# Mutating a nanobody against Rothia acetone carboxylase

The target is Rothia acetone carboxylase, possibly a single domain of it: MGSLAGSSSPSLDICSRKGCHNEATYQILWNNPKVHTPERRKIWLACHEHVQWLENYLRERELWKQTLPFPQKS

The starting nanobody, numbered sequentially like the target, is: EVQLVESGGRLVRTGGSLRLSCAASGFTSSIDDMGWFRQAPGKEREVVAAIRVGGGSTWHADFVKGRFTISRDNAKNTVYLQMNSLKPEDTAVYYCAADDNGRAPDYVVYWGQGTQVTVSS

A model of the two together, with the target as the first chain:
């Protein structure tokens, strides 16, 4: 019953902050209720340095849902 | 940078069928999700159906389940909403929306101007 982690770029799994090229160690799941169904989860990968910045960006806009380790064990 | 143009809305009788189209143009390679929304007078806008561009997954609201179907053509820049068994309650302006796969802070949402669907009894 593994759920599939939502990595869309496994060979270039880097942080989602513009300009950052650090290797990602977190995945941040989020949803924009203005354009997404309630079940949709978008994923931003985040490095250790920027995970809080990306979480804060999403929380301030009420988009954040969950932060998990990346890669997730299968 | 991305433009969405809806078409196909018109007056139809109860029980009839209608197909809406949403054509995307511009820098469409960044589009991640597309969907159909509707807004009737005096009501809040509500999601009708959505499709993920990359994976092809679809979702339909319970109030249209079995009657409406979202689809995407082979070019992957146009989505459709096939509406069957139309009811007066389906009368609304139907909007197409898309979001991109942008990185923070470059994430963007695009909206069309809407197309009117009117269902007569």
């Amino acid at each position: 019953m593994g759920s599939l982690a939502g990595s869309s770029s496994p060979s270039l799994d880097i942080c989602s902050r513009k300009g950052c090229h650090n290797e990602a160690t977190y995945q941040i799941l989020w949803n924009n209720p203005k354009v997404h169904t309630p079940e949709r989860r978008k994923i931003w990968l985040a490095c250790h340095e920027h995970v809080q910045w990306l979480e804060n960006y999403l929380r301030e806009r009420e988009l954040w849902k969950q932060t998990l380790p990346f890669p997730q064990k299968s | 940078e991305v433009q969405l143009v809806e078409s196909g809305g018109r007056l139809v009788r109860t029980g009839g069928s209608l197909r809406l189209s949403c054509a995307a143009s511009g820098f469409t390679s960044s589009i991640d999700d597309m969907g159909w929304f509707r807004q009737a007078p005096g009501k809040e806008r509500e999601v009708v159906a959505a499709i993920r561009v990359g994976g092809g997954s679809t979702w339909h609201a319970d109030f249209v389940k079995g009657r409406f179907t979202i689809s995407r053509d082979n070019a992957k820049n146009t989505v459709y909403l096939q509406m069957n068994s139309l009811k007066p309650e389906d009368t609304a302006v139907y909007y197409c929306a898309a979001d991109d796969n942008g990185r923070a802070p470059d994430y963007v949402v695009y909206w069309g101007q809407g197309t009117q669907v009117t269902v007569s009894s």

Every structure and binding outcome here comes from computation rather than experiment.

## D to T at position 32

With the starting nanobody as the baseline, D to T at position 32 leaves predicted binding about the same. This CDR1 aspartate forms salt bridges with target R40 and K42, whereas threonine only hydrogen-bonds to K42. Binder D33 pairs with the same two residues, which may cushion the loss. The baseline stays.

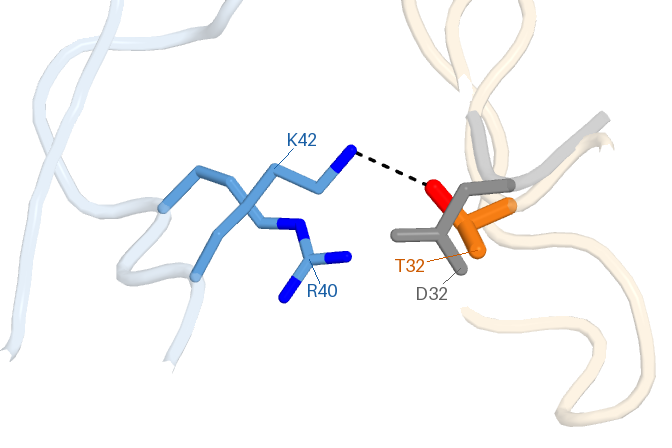
D to T at position 32, with the old side chain gray, the new one orange and target R40 and K42 blue. Only one of the repeated predictions is pictured each time, with dashes for its possible hydrogen bonds; some don't hold up in repeat predictions, and the text doesn't count them.

## D to N at position 99

Changing D to N at position 99, in CDR3, is predicted to impair binding severely. The aspartate rests against target H36, hydrogen-bonds to it and forms a salt bridge with K42. Asparagine has a similar shape but no charge, so the salt bridge may matter, although this candidate cannot be placed reliably. It is dropped.

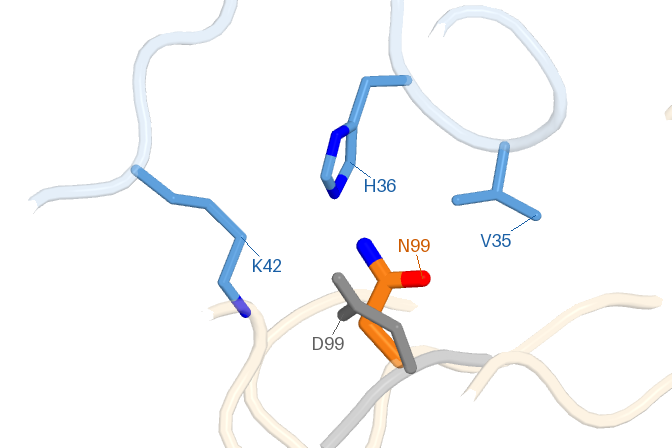
D to N at position 99, overlaid on the baseline pose beside target V35, H36 and K42.

## D to Y at position 99

Expected affinity hardly moves with D to Y at position 99. Tyrosine gives up the salt bridge to target K42 but lies against V35 and H36 and hydrogen-bonds to the V35 backbone. These contacts may compensate in a way the smaller asparagine cannot. The baseline keeps D99.

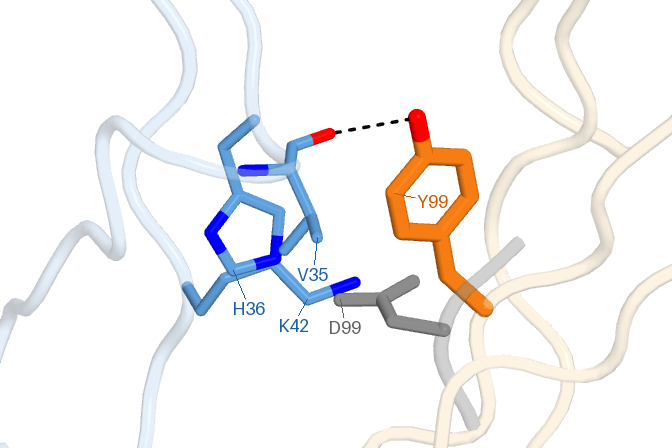
D to Y at position 99, with target V35, H36 and K42.

## Y to V at position 107

The modelled interaction gets weaker with Y to V at position 107. This CDR3 tyrosine sits against target W30 and W44 and hydrogen-bonds to N32. The candidate's pose is uncertain, but valine has neither the ring nor the hydroxyl behind those contacts. Tyrosine stays.

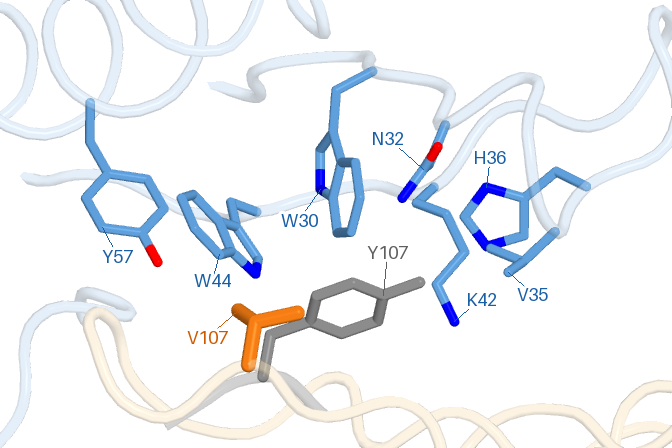
Y to V at position 107, near target W30, N32 and W44.

## A to F at position 104

A to F at position 104 is expected to reduce affinity sharply and is discarded. The CDR3 alanine nestles against target W44 and W53 while its backbone bonds to those of S16 and K18. Phenylalanine may be too bulky here, though no dependable pose confirms this.

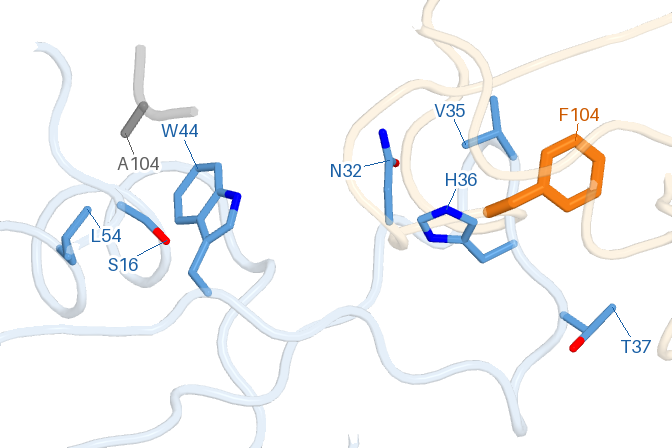
A to F at position 104, overlaid on the baseline pose near target S16, W44 and L54.

## D to E at position 32 and A to Q at position 50

Together, D to E at position 32 and A to Q at position 50 make little difference to predicted binding. Glutamate preserves the salt bridges to target R40 and K42. In CDR2, an alanine that grazes target T37 becomes a glutamine bonded to the V35 backbone, so an added hydrogen bond need not bring a gain. Neither mutation is kept.

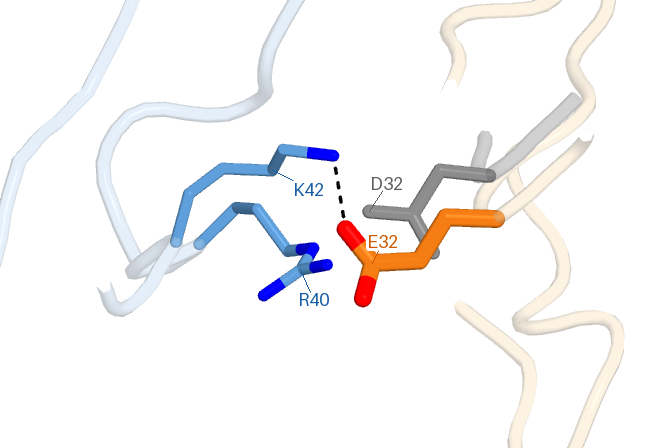
D to E at position 32, with target R40 and K42.

## Y to K at position 107

Mutating Y to K at position 107 is predicted to impair binding, so the baseline stands. Where the lysine settles is unclear, but a flexible, charged chain is probably a poor substitute for a tyrosine that meets target W30, W44 and N32.

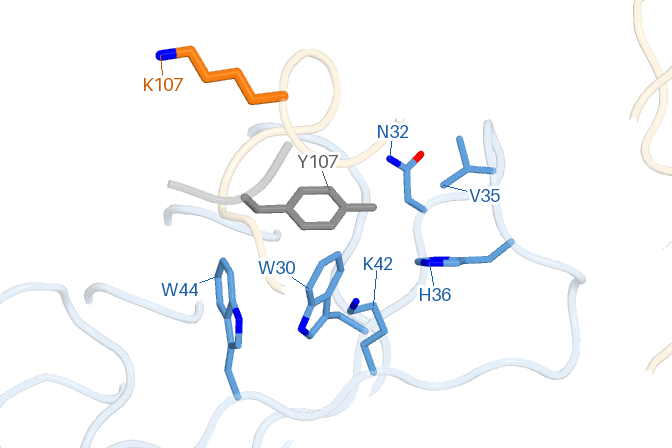
Y to K at position 107, overlaid on the baseline pose near target W30, N32 and W44.

## R to D at position 52

R to D at position 52 leaves the modelled interaction about as strong as before. The CDR2 arginine touches target R40 despite their shared positive charge, while aspartate finds no lasting partner. Relief of repulsion may offset the lost contact. The mutation is not adopted.

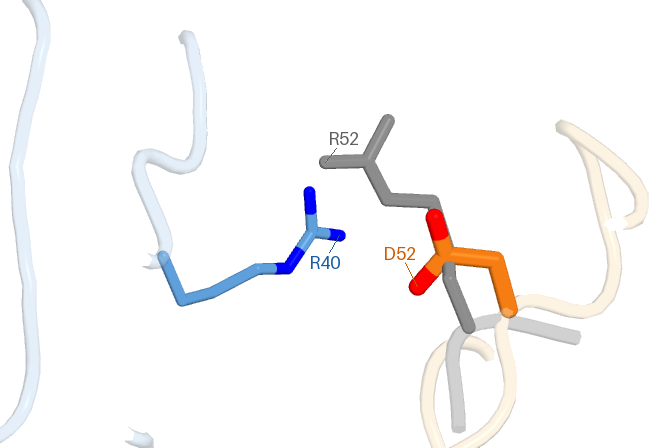
R to D at position 52, with target R40.

## D to E at position 32

On its own, D to E at position 32 has no clear effect on expected affinity. The longer acid still pairs with target R40 and K42, whose flexible side chains presumably accommodate it. The baseline retains D32.

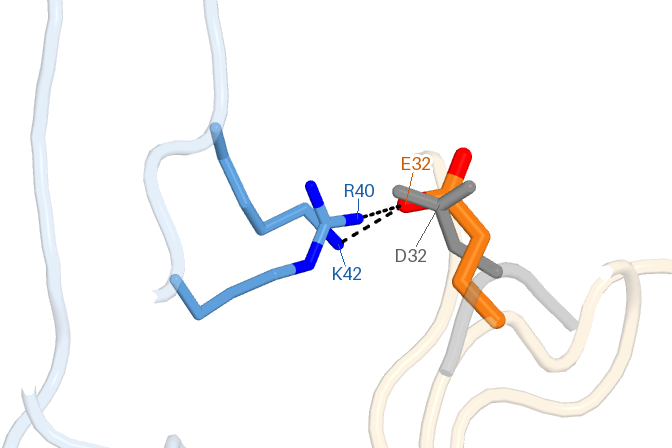
D to E at position 32, beside target R40 and K42.

## D to Q at position 99 and V to L at position 109

Combining D to Q at position 99 with V to L at position 109 is expected to reduce affinity. Glutamine removes the charge that pairs with target K42, and leucine enlarges a CDR3 side chain beside target V35. With two mutations and no trustworthy pose, neither can be singled out. Both are dropped.

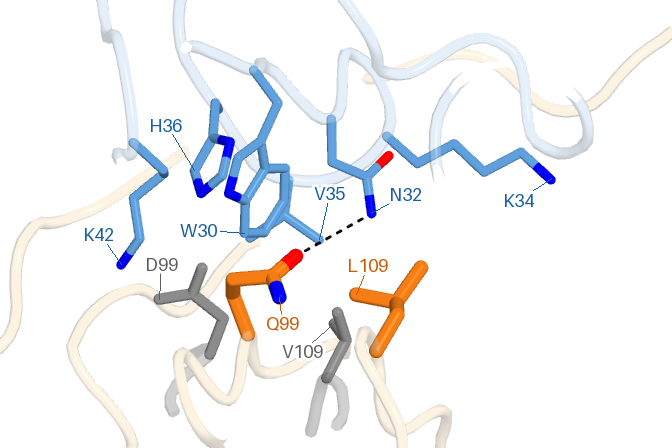
D to Q at position 99 and V to L at position 109, near target V35, H36 and K42.

## W to K at position 59 and A to P at position 104

The modelled interaction gets much stronger with W to K at position 59 and A to P at position 104, and this candidate becomes the baseline. In CDR2, lysine keeps tryptophan's contacts with target T37 and E39 but loses the hydrogen bond to E39.

Proline, which has no backbone NH, gives up alanine's hydrogen bond to target S16 and keeps the one to K18. Its ring touches target S16 and L54 as well as W44 and W53, and neighbouring binder P105 shifts from target Y57 to W53. Proline may fill the site and stiffen the loop without phenylalanine's bulk, but neither mutation is tested alone, so the gain belongs to the pair.

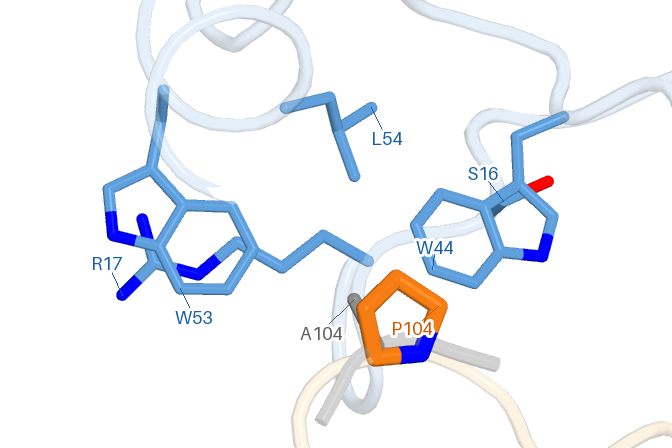
A to P at position 104, with target S16, R17, W44, W53 and L54.

## D to E at position 100

D to E at position 100 is predicted to impair binding greatly and is rejected. The CDR3 aspartate makes a backbone hydrogen bond with target K42, whereas glutamate only brushes that residue. The longer side chain may disturb the local loop shape even though the charge is conserved.

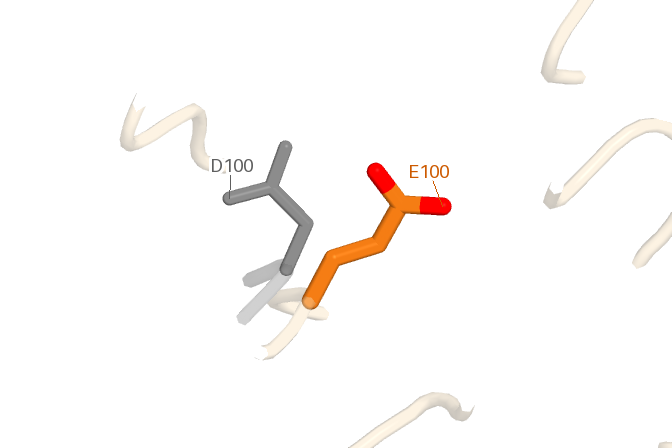
D to E at position 100, with no target residue near enough to draw.

## R to D at position 52 and D to Q at position 106

Expected affinity falls when R to D at position 52 accompanies D to Q at position 106. Position 52 again loses touch with target R40. In CDR3, glutamine still lies against target K18, but a hydrogen bond replaces the salt bridge. That exchange is the likelier cause, since the position 52 mutation is neutral on the earlier baseline, but it is not isolated. Neither is carried forward.

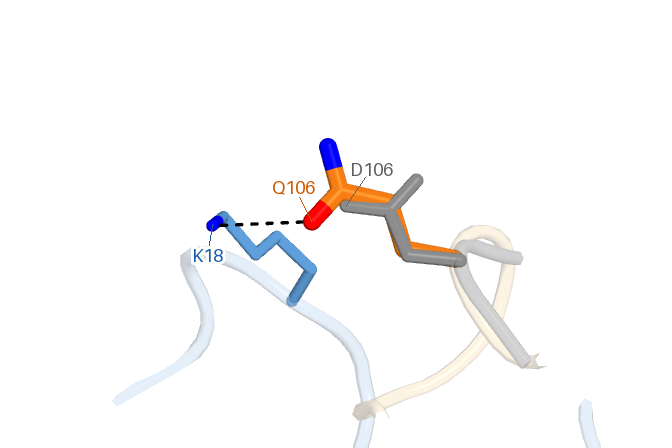
D to Q at position 106, with target K18.

## R to Q at position 52

Predicted binding holds steady with R to Q at position 52. Glutamine keeps the contact with target R40 while removing the like charge, which suggests that the repulsion costs little. The baseline is unchanged.

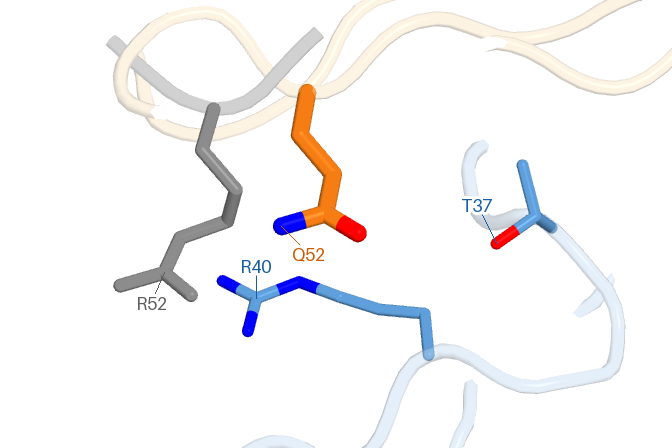
R to Q at position 52, with target T37 and R40.

## G to R at position 102 and R to S at position 103

Pairing G to R at position 102 with R to S at position 103 makes the modelled interaction far weaker. Binder R103, in CDR3, hydrogen-bonds to the target backbone at C15, S16, R17 and C20, and of these bonds serine keeps only the one to S16. The new arginine, replacing a glycine that skims target W44, finds no stable contact. Lost bonds, lost glycine flexibility or both could be responsible. The pair is discarded.

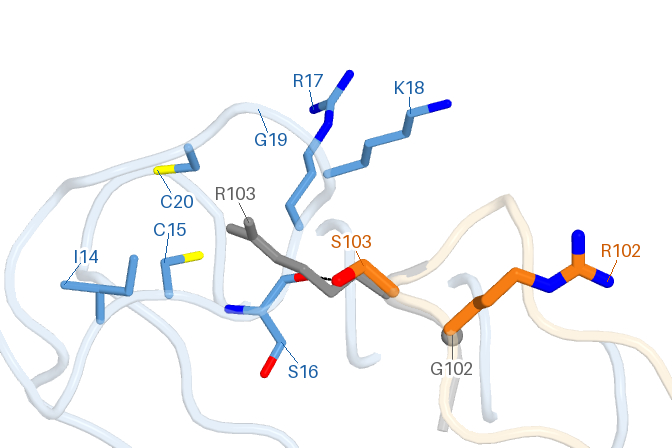
G to R at position 102 and R to S at position 103, beside target I14 through C20.

## R to I at position 52

R to I at position 52 is expected to leave affinity essentially unchanged. Isoleucine still touches target R40, although binder D32 loses its salt bridge to that residue. Both binder positions again appear tolerant, and the baseline stays.

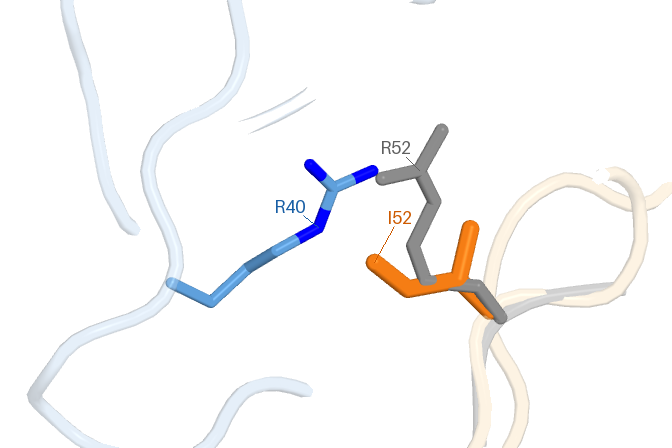
R to I at position 52, with target R40.

## V to Y at position 109

Changing V to Y at position 109 is predicted to improve binding. In the baseline, valine only just reaches target N32 and V35, while tyrosine lies against K34 and V35. The larger ring probably covers a stretch of target loop that valine leaves open. This candidate becomes the baseline.

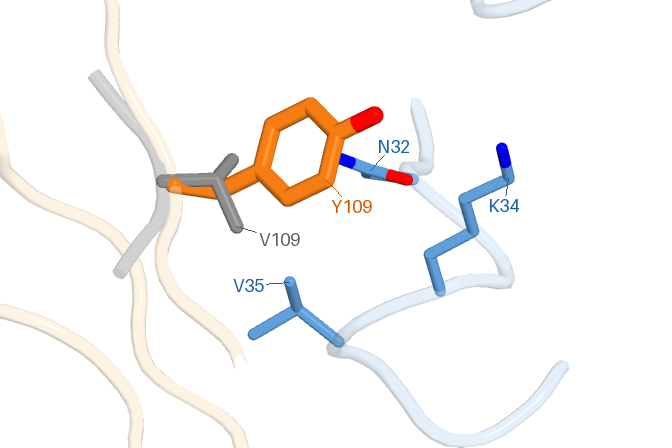
V to Y at position 109, with target N32, K34 and V35.

## Y to F at position 107

Expected affinity drops steeply with Y to F at position 107. The ring still meets target W30 and W44, but without a hydroxyl the hydrogen bond to N32 disappears. Elsewhere, binder D32 loses its salt bridge to target R40, and binder V47 and K59 lose contact with target T37 and E39, respectively. The hydroxyl may therefore help position the wider interface. Tyrosine is retained.

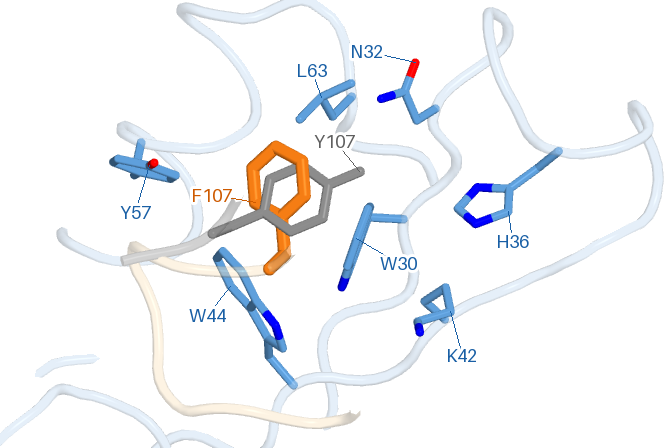
Y to F at position 107, near target W30, N32 and W44.

## Y to I at position 109

With Y to I at position 109, the modelled interaction gets much weaker. Isoleucine touches target V35 but not K34, and binder A97 also loses its contact with V35. The ring's reach seems to matter more than hydrophobicity alone. The mutation is dropped.

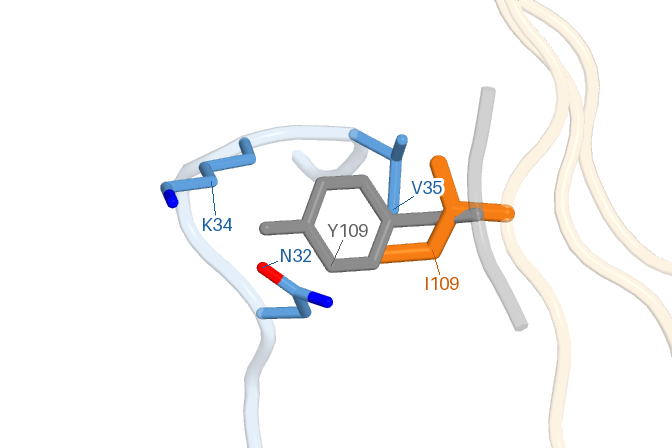
Y to I at position 109, with target N32, K34 and V35.

## The final design

The best design carries W to K at position 59, A to P at position 104 and V to Y at position 109. It is predicted to bind far more strongly than the starting nanobody, and its interface is modelled with confidence.

Its sequence is: EVQLVESGGRLVRTGGSLRLSCAASGFTSSIDDMGWFRQAPGKEREVVAAIRVGGGSTKHADFVKGRFTISRDNAKNTVYLQMNSLKPEDTAVYYCAADDNGRPPDYVYYWGQGTQVTVSS

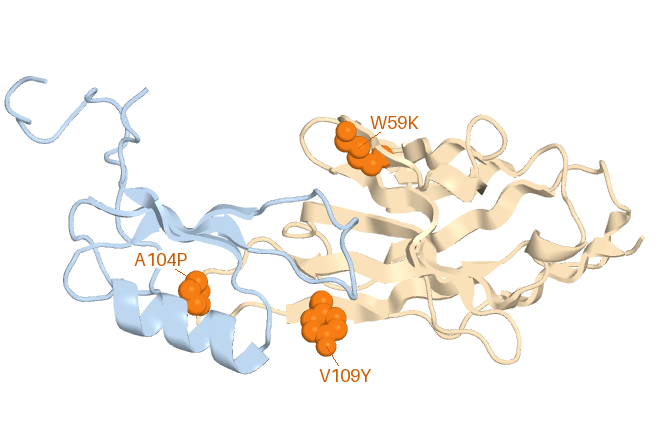
The final complex, with the target pale blue, the binder pale orange and the mutated side chains as orange spheres.

## What this target wants from a binder

The predictions favor an interface carried mainly by CDR3. They favor tyrosine at binder position 107, with its ring on target W30 and W44 and its hydroxyl at N32, and another tyrosine at 109 to span target K34 and V35. Position 104 suits a compact side chain against target W44, W53 and L54, with proline doing best in combination with lysine at 59.

Among polar contacts, they favor keeping binder D100 at target K42 and binder D99 at target H36 and K42, although tyrosine is tolerated at 99. Paired mutations also suggest keeping binder R103 for its bonds to the target backbone and binder D106 for its salt bridge to target K18. Binder positions 32 and 52 accept varied side chains with no predicted gain, while binder D33 and the framework contacts remain untested.

The predictions argue against a bulky ring at 104, losing the ring or hydroxyl at 107, a smaller aliphatic residue at 109, an amide at 99, a longer acid at 100, and moving the arginine from 103 to 102.